Side-chain swaps in a minibinder against a Rhizophagus Myb-like transcriptional activator

The site on this target, a Myb-like transcriptional activator from Rhizophagus (possibly a single domain of it), posed a mixed chemical problem. Its helices and loops presented aromatic and aliphatic side chains among charged and polar ones, so a binder had to cover nonpolar surface without stranding groups that need water or a partner.

Target sequence: MHRQHIHWKPEEDEKLLSLVKHYGKKNWNKIAAEMNTRNSKQCRERFFGHLDDDIDKQPLSKEEDDLILEYRQHETDNGWVKIASVIYEKFKIKRTPNQLKNNYNQRLLKKFYN

Starting binder, 65 residues: QSEIEKIKKQIYRFIKLLKKVKKRKKKSKDPEDKKDLKKEEKQIKKYLRKAIIKLFLEIEKQEKQ

This is the structural model for those sequences.
Amino acid sequence: MHRQHIHWKPEEDEKLLSLVKHYGKKNWNKIAAEMNTRNSKQCRERFFGHLDDDIDKQPLSKEEDDLILEYRQHETDNGWVKIASVIYEKFKIKRTPNQLKNNYNQRLLKKFYN
Amino acid sequence: QSEIEKIKKQIYRFIKLLKKVKKRKKKSKDPEDKKDLKKEEKQIKKYLRKAIIKLFLEIEKQEKQ
Repeated sequence: MHRQHIHWKPEEDEKLLSLVKHYGKKNWNKIAAEMNTRNSKQCRERFFGHLDDDIDKQPLSKEEDDLILEYRQHETDNGWVKIASVIYEKFKIKRTPNQLKNNYNQRLLKKFYN
Repeated sequence: QSEIEKIKKQIYRFIKLLKKVKKRKKKSKDPEDKKDLKKEEKQIKKYLRKAIIKLFLEIEKQEKQ
């Protein structure tokens, strides 16, 4: 059976969640060994990027949007990981870099134009 | 004249964003990050083009008044 490395199936997500509950959020090598279909990096990235209950999935607030626009215009290099960190420190809202990037490219630039 | 100045300010802001994304793209050593920055650049260029067209249309509109 050929291993799927791009798209996570619901069954893979359920297995990953159960393994994280059993082994915790720090034993990714052991989790990956029992997953057998994904490596430790893939398992960690899937969990923290998509499955972690702590991630706020609500639309970004106006205050979050304003902060993103401000930081993206700065002279210094403000990557999406840094911006997510600043949002958490200021608002105590956990966002992923992908959430911020998608919001910026898909919605915020259009809003900025308008 | 106020509308023209608003559009010029939009153009300036998009030019600043475009300059910064091009600089970030040159500095990036991660191919995936470069791919993402190319997508961002494309979106900024799209809205910059639209703003420039909006400026020309507004100038033409005011000349007819």

All structures, and every gain, loss or lack of change, were computed rather than measured. Each mutant was made from the running best and compared with it, and swaps always refer to the binder.

(1) F14I, in helix 1, was predicted to be harmful. F14 had rested against target F112 and Y113, and the mutant could not be placed reliably. The smaller, branched isoleucine probably could not replace a flat ring against these aromatics.

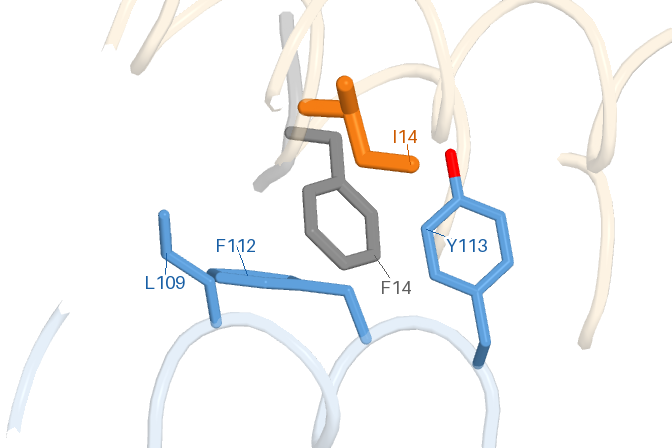
F14I near target L109, F112 and Y113, with the old side chain gray, the new one orange and target residues blue. In every panel, a dashed line is a polar contact in that particular model; some don't hold up in repeat predictions, and the text doesn't count them.

(2) P31K, in helix 2, was predicted to be harmless but brought no gain, and was not kept. Neither proline nor lysine made lasting contact with the target.

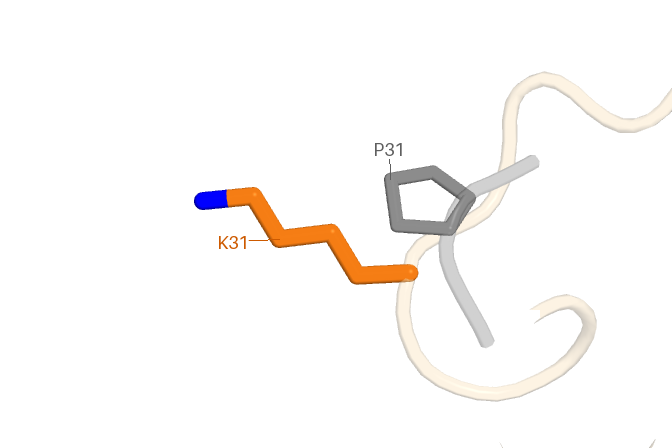
P31K, with no target residue close enough to draw.

(3) Y47D with K54R, both in helix 2, gave a predicted loss. Y47 had lain across target L109, K110 and Y113, and K54 against Y113. No dependable complex emerged for the mutant. A short, charged aspartate would suit that largely nonpolar surface poorly, although the swaps were not separated.

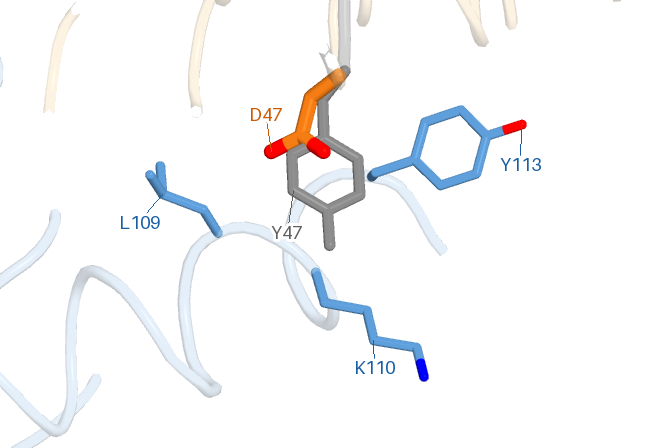
Y47D laid onto the earlier pose, beside target L109, K110 and Y113.

(4) Q10E in helix 1 with E40P in helix 2 was expected to hurt. Q10 had hydrogen-bonded to the backbone of target Y113, while E40 had formed a salt bridge with target R72 and touched Y104. The mutant's placement was uncertain, and either swap could have been responsible: glutamate lacks glutamine's side-chain hydrogen-bond donor, and proline removes the charge and tends to break helices.

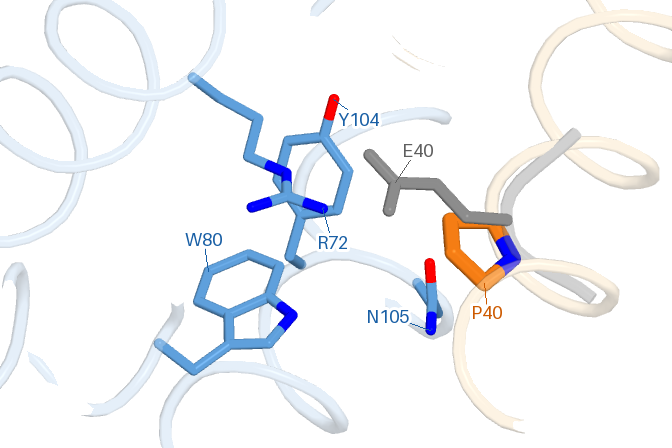
E40P laid onto the earlier pose, beside target R72, W80, Y104 and N105.

(5) With R13T in helix 1 and K50L in helix 2, the modelled interface improved greatly, and this mutant became the running best. T13 lay against target F112 and L50 against target Y113, just as their predecessors had. Binder Q10 gained packing with these rings and a hydrogen bond to the F112 backbone, while binder K20 and I44 lost their packing with target E75 and L109, respectively. Shorter, uncharged side chains may have suited the aromatic patch better, but neither swap could be credited alone.

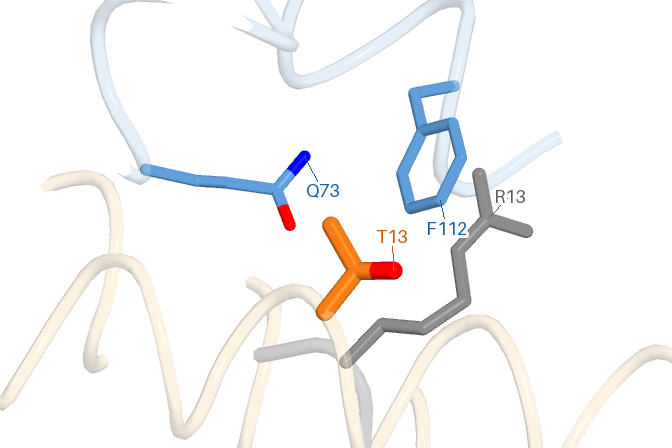
R13T beside target Q73 and F112.

(6) Q43L, in helix 2, was predicted to be helpful and was carried forward into the running best. Glutamine had hydrogen-bonded to the backbone of target N105, whereas leucine packed against that residue. Binder K16 also reached target Q73, and binder K20 gained a hydrogen bond to the target H74 backbone. Nonpolar packing, with these adjustments, apparently outweighed the lost bond.

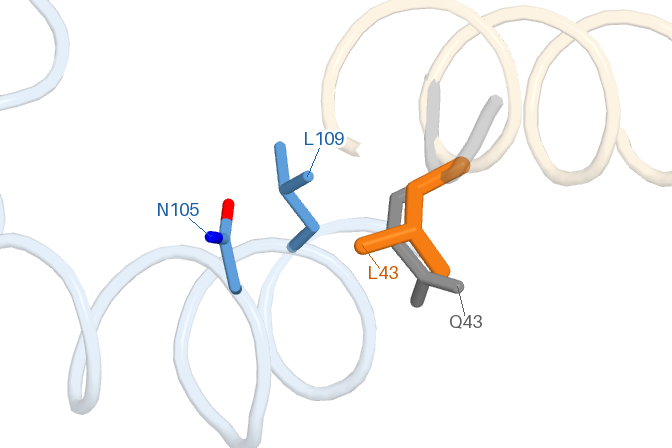
Q43L beside target N105 and L109.

(7) Q10N made the modelled interaction weaker. Glutamine had packed against target F112 and Y113 and hydrogen-bonded to their backbones. Asparagine held only F112, plausibly because it is one methylene shorter. The bond from binder K20 to target H74 also disappeared.

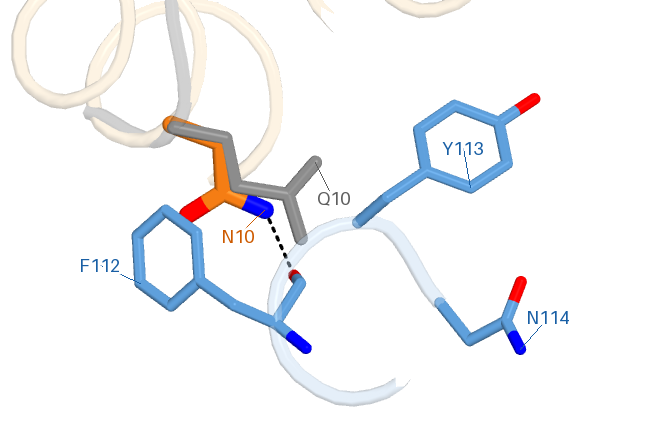
Q10N beside target F112, Y113 and N114.

(8) Y47I with K54Q produced a large predicted loss. The binder shifted, and I47 met target L108, L109 and F112 in place of L109, K110 and Y113. K54 had packed against Y113 and bonded to its backbone, but Q54 only grazed F112. Binder Q10 also let go of Y113. New contacts, including a salt bridge from binder D33 to target R72, apparently could not make up for the loosened hold on Y113.

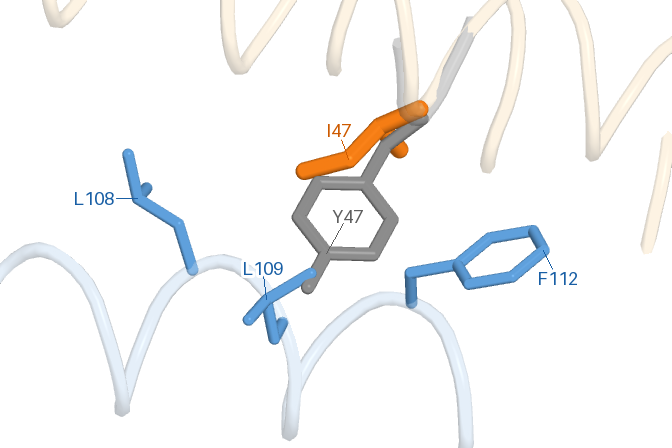
Y47I beside target L108, L109 and F112, with the old binder laid onto the new pose.

(9) E40R with L43K was expected to hurt severely. E40 had paired with target R72 and hydrogen-bonded to Y104, and L43 had covered target N105. No reliable arrangement was found for the mutant. Repulsion between the new positive charges and target R72 and K101 was a plausible cause.

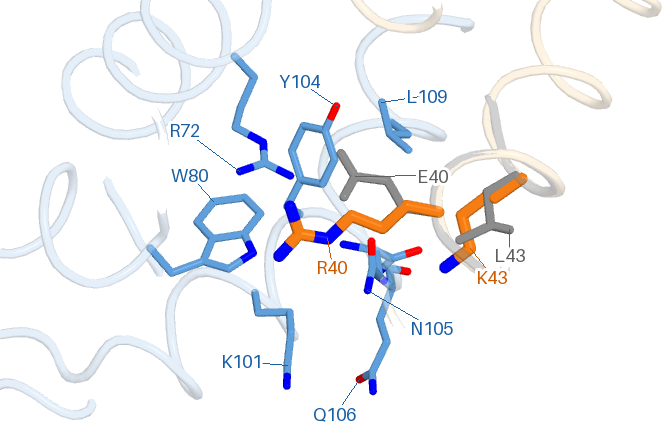
E40R and L43K laid onto the earlier pose, near target R72, K101, Y104 and N105.

(10) P31K, now made in the updated running best, again left the prediction essentially unchanged and was not kept. Position 31 still had no steady partner, and a new salt bridge between binder K23 and target E75 brought no evident benefit.

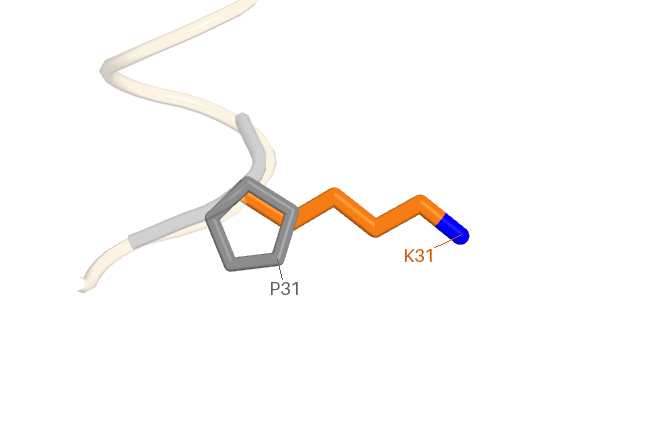
P31K, with no target residue within drawing distance.

(11) With T13I and E40Q, the modelled interface deteriorated. I13 touched target Q73 and F112 as threonine had. Q40 still lay against target Y104 but no longer bonded to it, and the salt bridge to R72 became a hydrogen bond. Losing the charge was a plausible cause, though T13I may have contributed, and binder Q10 also lost its packing with target Y113.

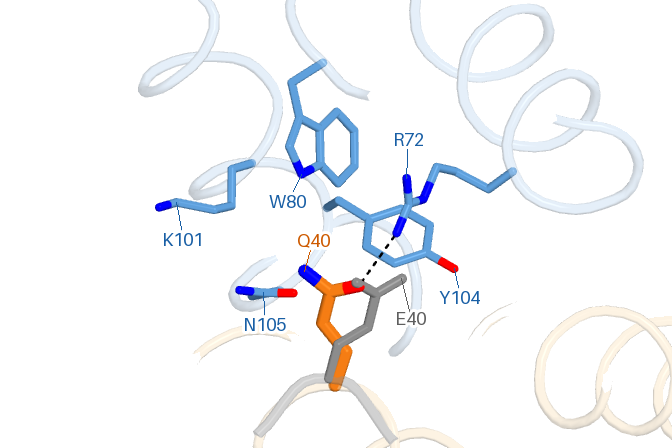
E40Q beside target R72, K101 and Y104.

(12) Q10I with Y47Q was predicted to be very harmful. Isoleucine could not make glutamine's hydrogen bonds and merely brushed target F112. Q47 left the surface that tyrosine had covered, bonding instead to the target L108 backbone and touching F112. Binder F14 and K54 also lost contacts with target Y113, suggesting that the cluster around this ring had come apart.

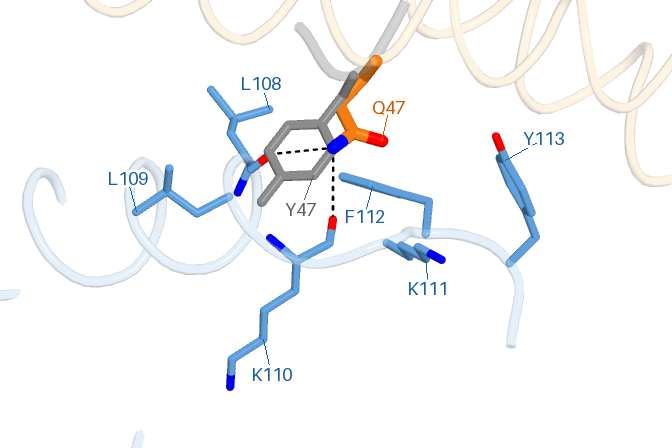
Y47Q beside target L108, L109, K110, F112 and Y113.

(13) L50M with K54F made the modelled interaction much weaker. The new side chains still touched target Y113, but the binder shifted, and its positions 54 and 10 lost their hydrogen bonds to the Y113 backbone. Nonpolar contact alone seemed insufficient here, although each swap's share was unresolved.

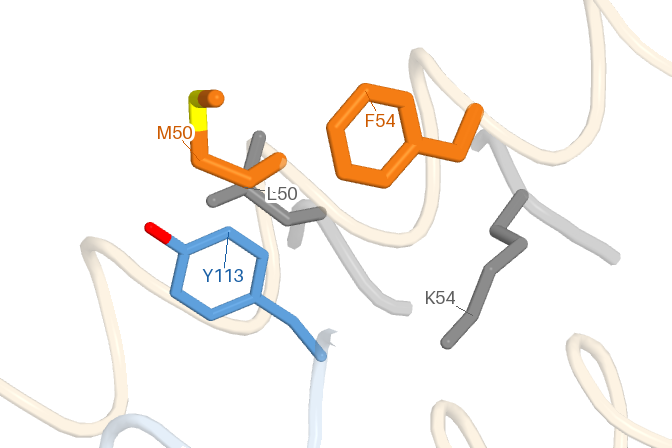
L50M and K54F beside target Y113.

(14) Q10N with K20A, both in helix 1, was predicted to be neutral and was not kept. N10 retained only packing with target F112, and A20 touched target Q73 but gave up H74. Meanwhile, binder K23 reached target E75, and binder R24 bonded to the backbones of target Y71 and H74. Since Q10N alone had been a predicted loss, K20A may have offset it through this rearrangement.

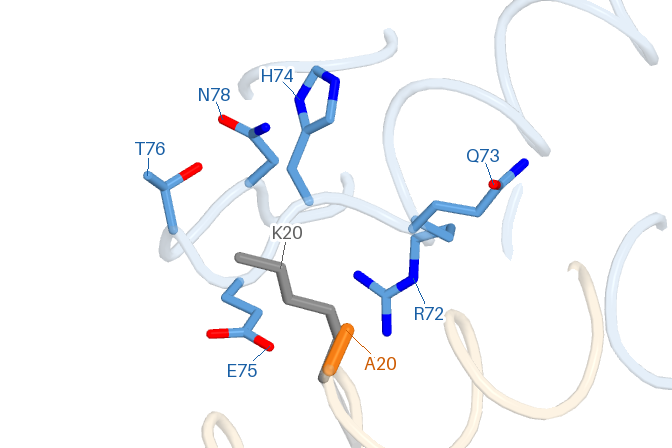
K20A beside target R72, Q73, H74 and E75.

(15) Q10A was expected to hurt. Alanine still touched target F112 but lost the backbone hydrogen bonds and the contact with Y113. As in mutant 7, binder K20 also lost its bond to target H74. Together, these mutants suggested that glutamine's reach was needed to place its amide well.

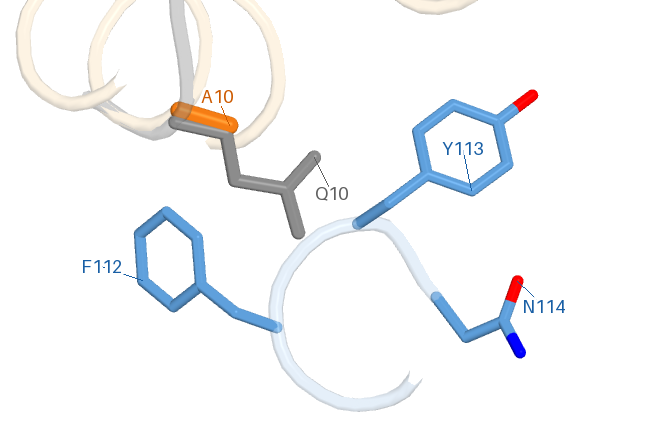
Q10A beside target F112, Y113 and N114.

(16) With L43K and Y47K, the modelled interface deteriorated sharply. The old side chains had covered target N105, L109, K110 and Y113, and the mutant could not be positioned with any certainty. Lysines probably covered this stretch poorly while adding positive charge to an already basic neighbourhood.

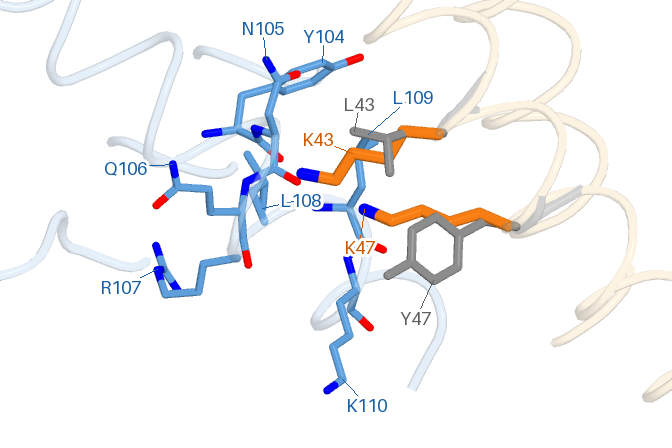
L43K and Y47K laid onto the earlier pose, near target N105, R107, L109 and K110.

(17) Y47W with A51V, a turn apart in helix 2, gave a large predicted loss. W47 kept target K110 and Y113 but lost L109, which binder I44 picked up, and V51 touched Y113 as alanine had. Binder Q10 lost its hold on target F112, and binder T13 on target Q73. Added bulk at either position may have displaced helix 1, but the contacts did not establish this.

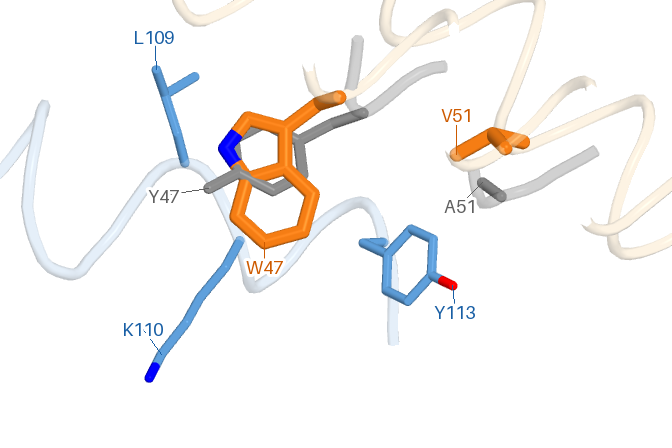
Y47W and A51V beside target L109, K110 and Y113.

The best design overall was mutant 6, carrying R13T, Q43L and K50L. Its interface was modelled with confidence and represented a large predicted gain over the start.

Final binder: QSEIEKIKKQIYTFIKLLKKVKKRKKKSKDPEDKKDLKKEEKLIKKYLRLAIIKLFLEIEKQEKQ

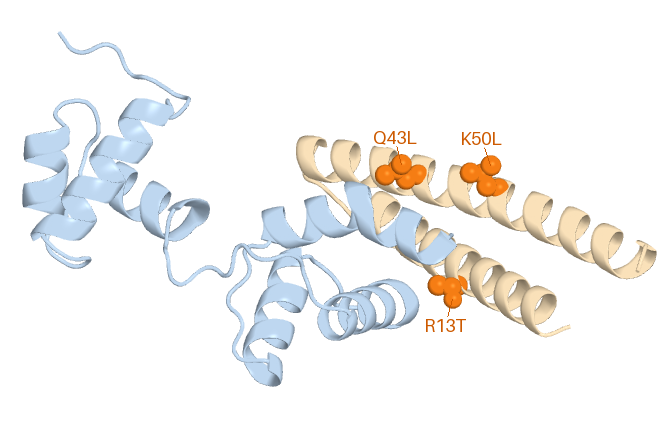
The final complex, with the target pale blue, the binder pale orange and side chains that differ from the start as orange spheres.

The predictions favored a binder that surrounded target F112 and Y113 while hydrogen-bonding to their backbones. On the binder, this meant aromatic rings at F14 and Y47, a long amide at Q10, and a lysine at 54 that both packed and donated a hydrogen bond. Uncharged T13 and L50, favored as a pair, and small A51 completed the cluster. Further along helix 2, the predictions favored nonpolar L43 against target N105 and acidic E40 against target R72 and Y104. Binder position 31 tolerated lysine, and K20 appeared replaceable, at least alongside Q10N.

The predictions disfavored replacing the F14 ring with isoleucine or shortening Q10 on its own. On the less certain evidence of paired swaps, they also argued against removing the acid at 40, placing positive charge at 40, 43 or 47, replacing Y47 or K54, and adding bulk at 47 and 51.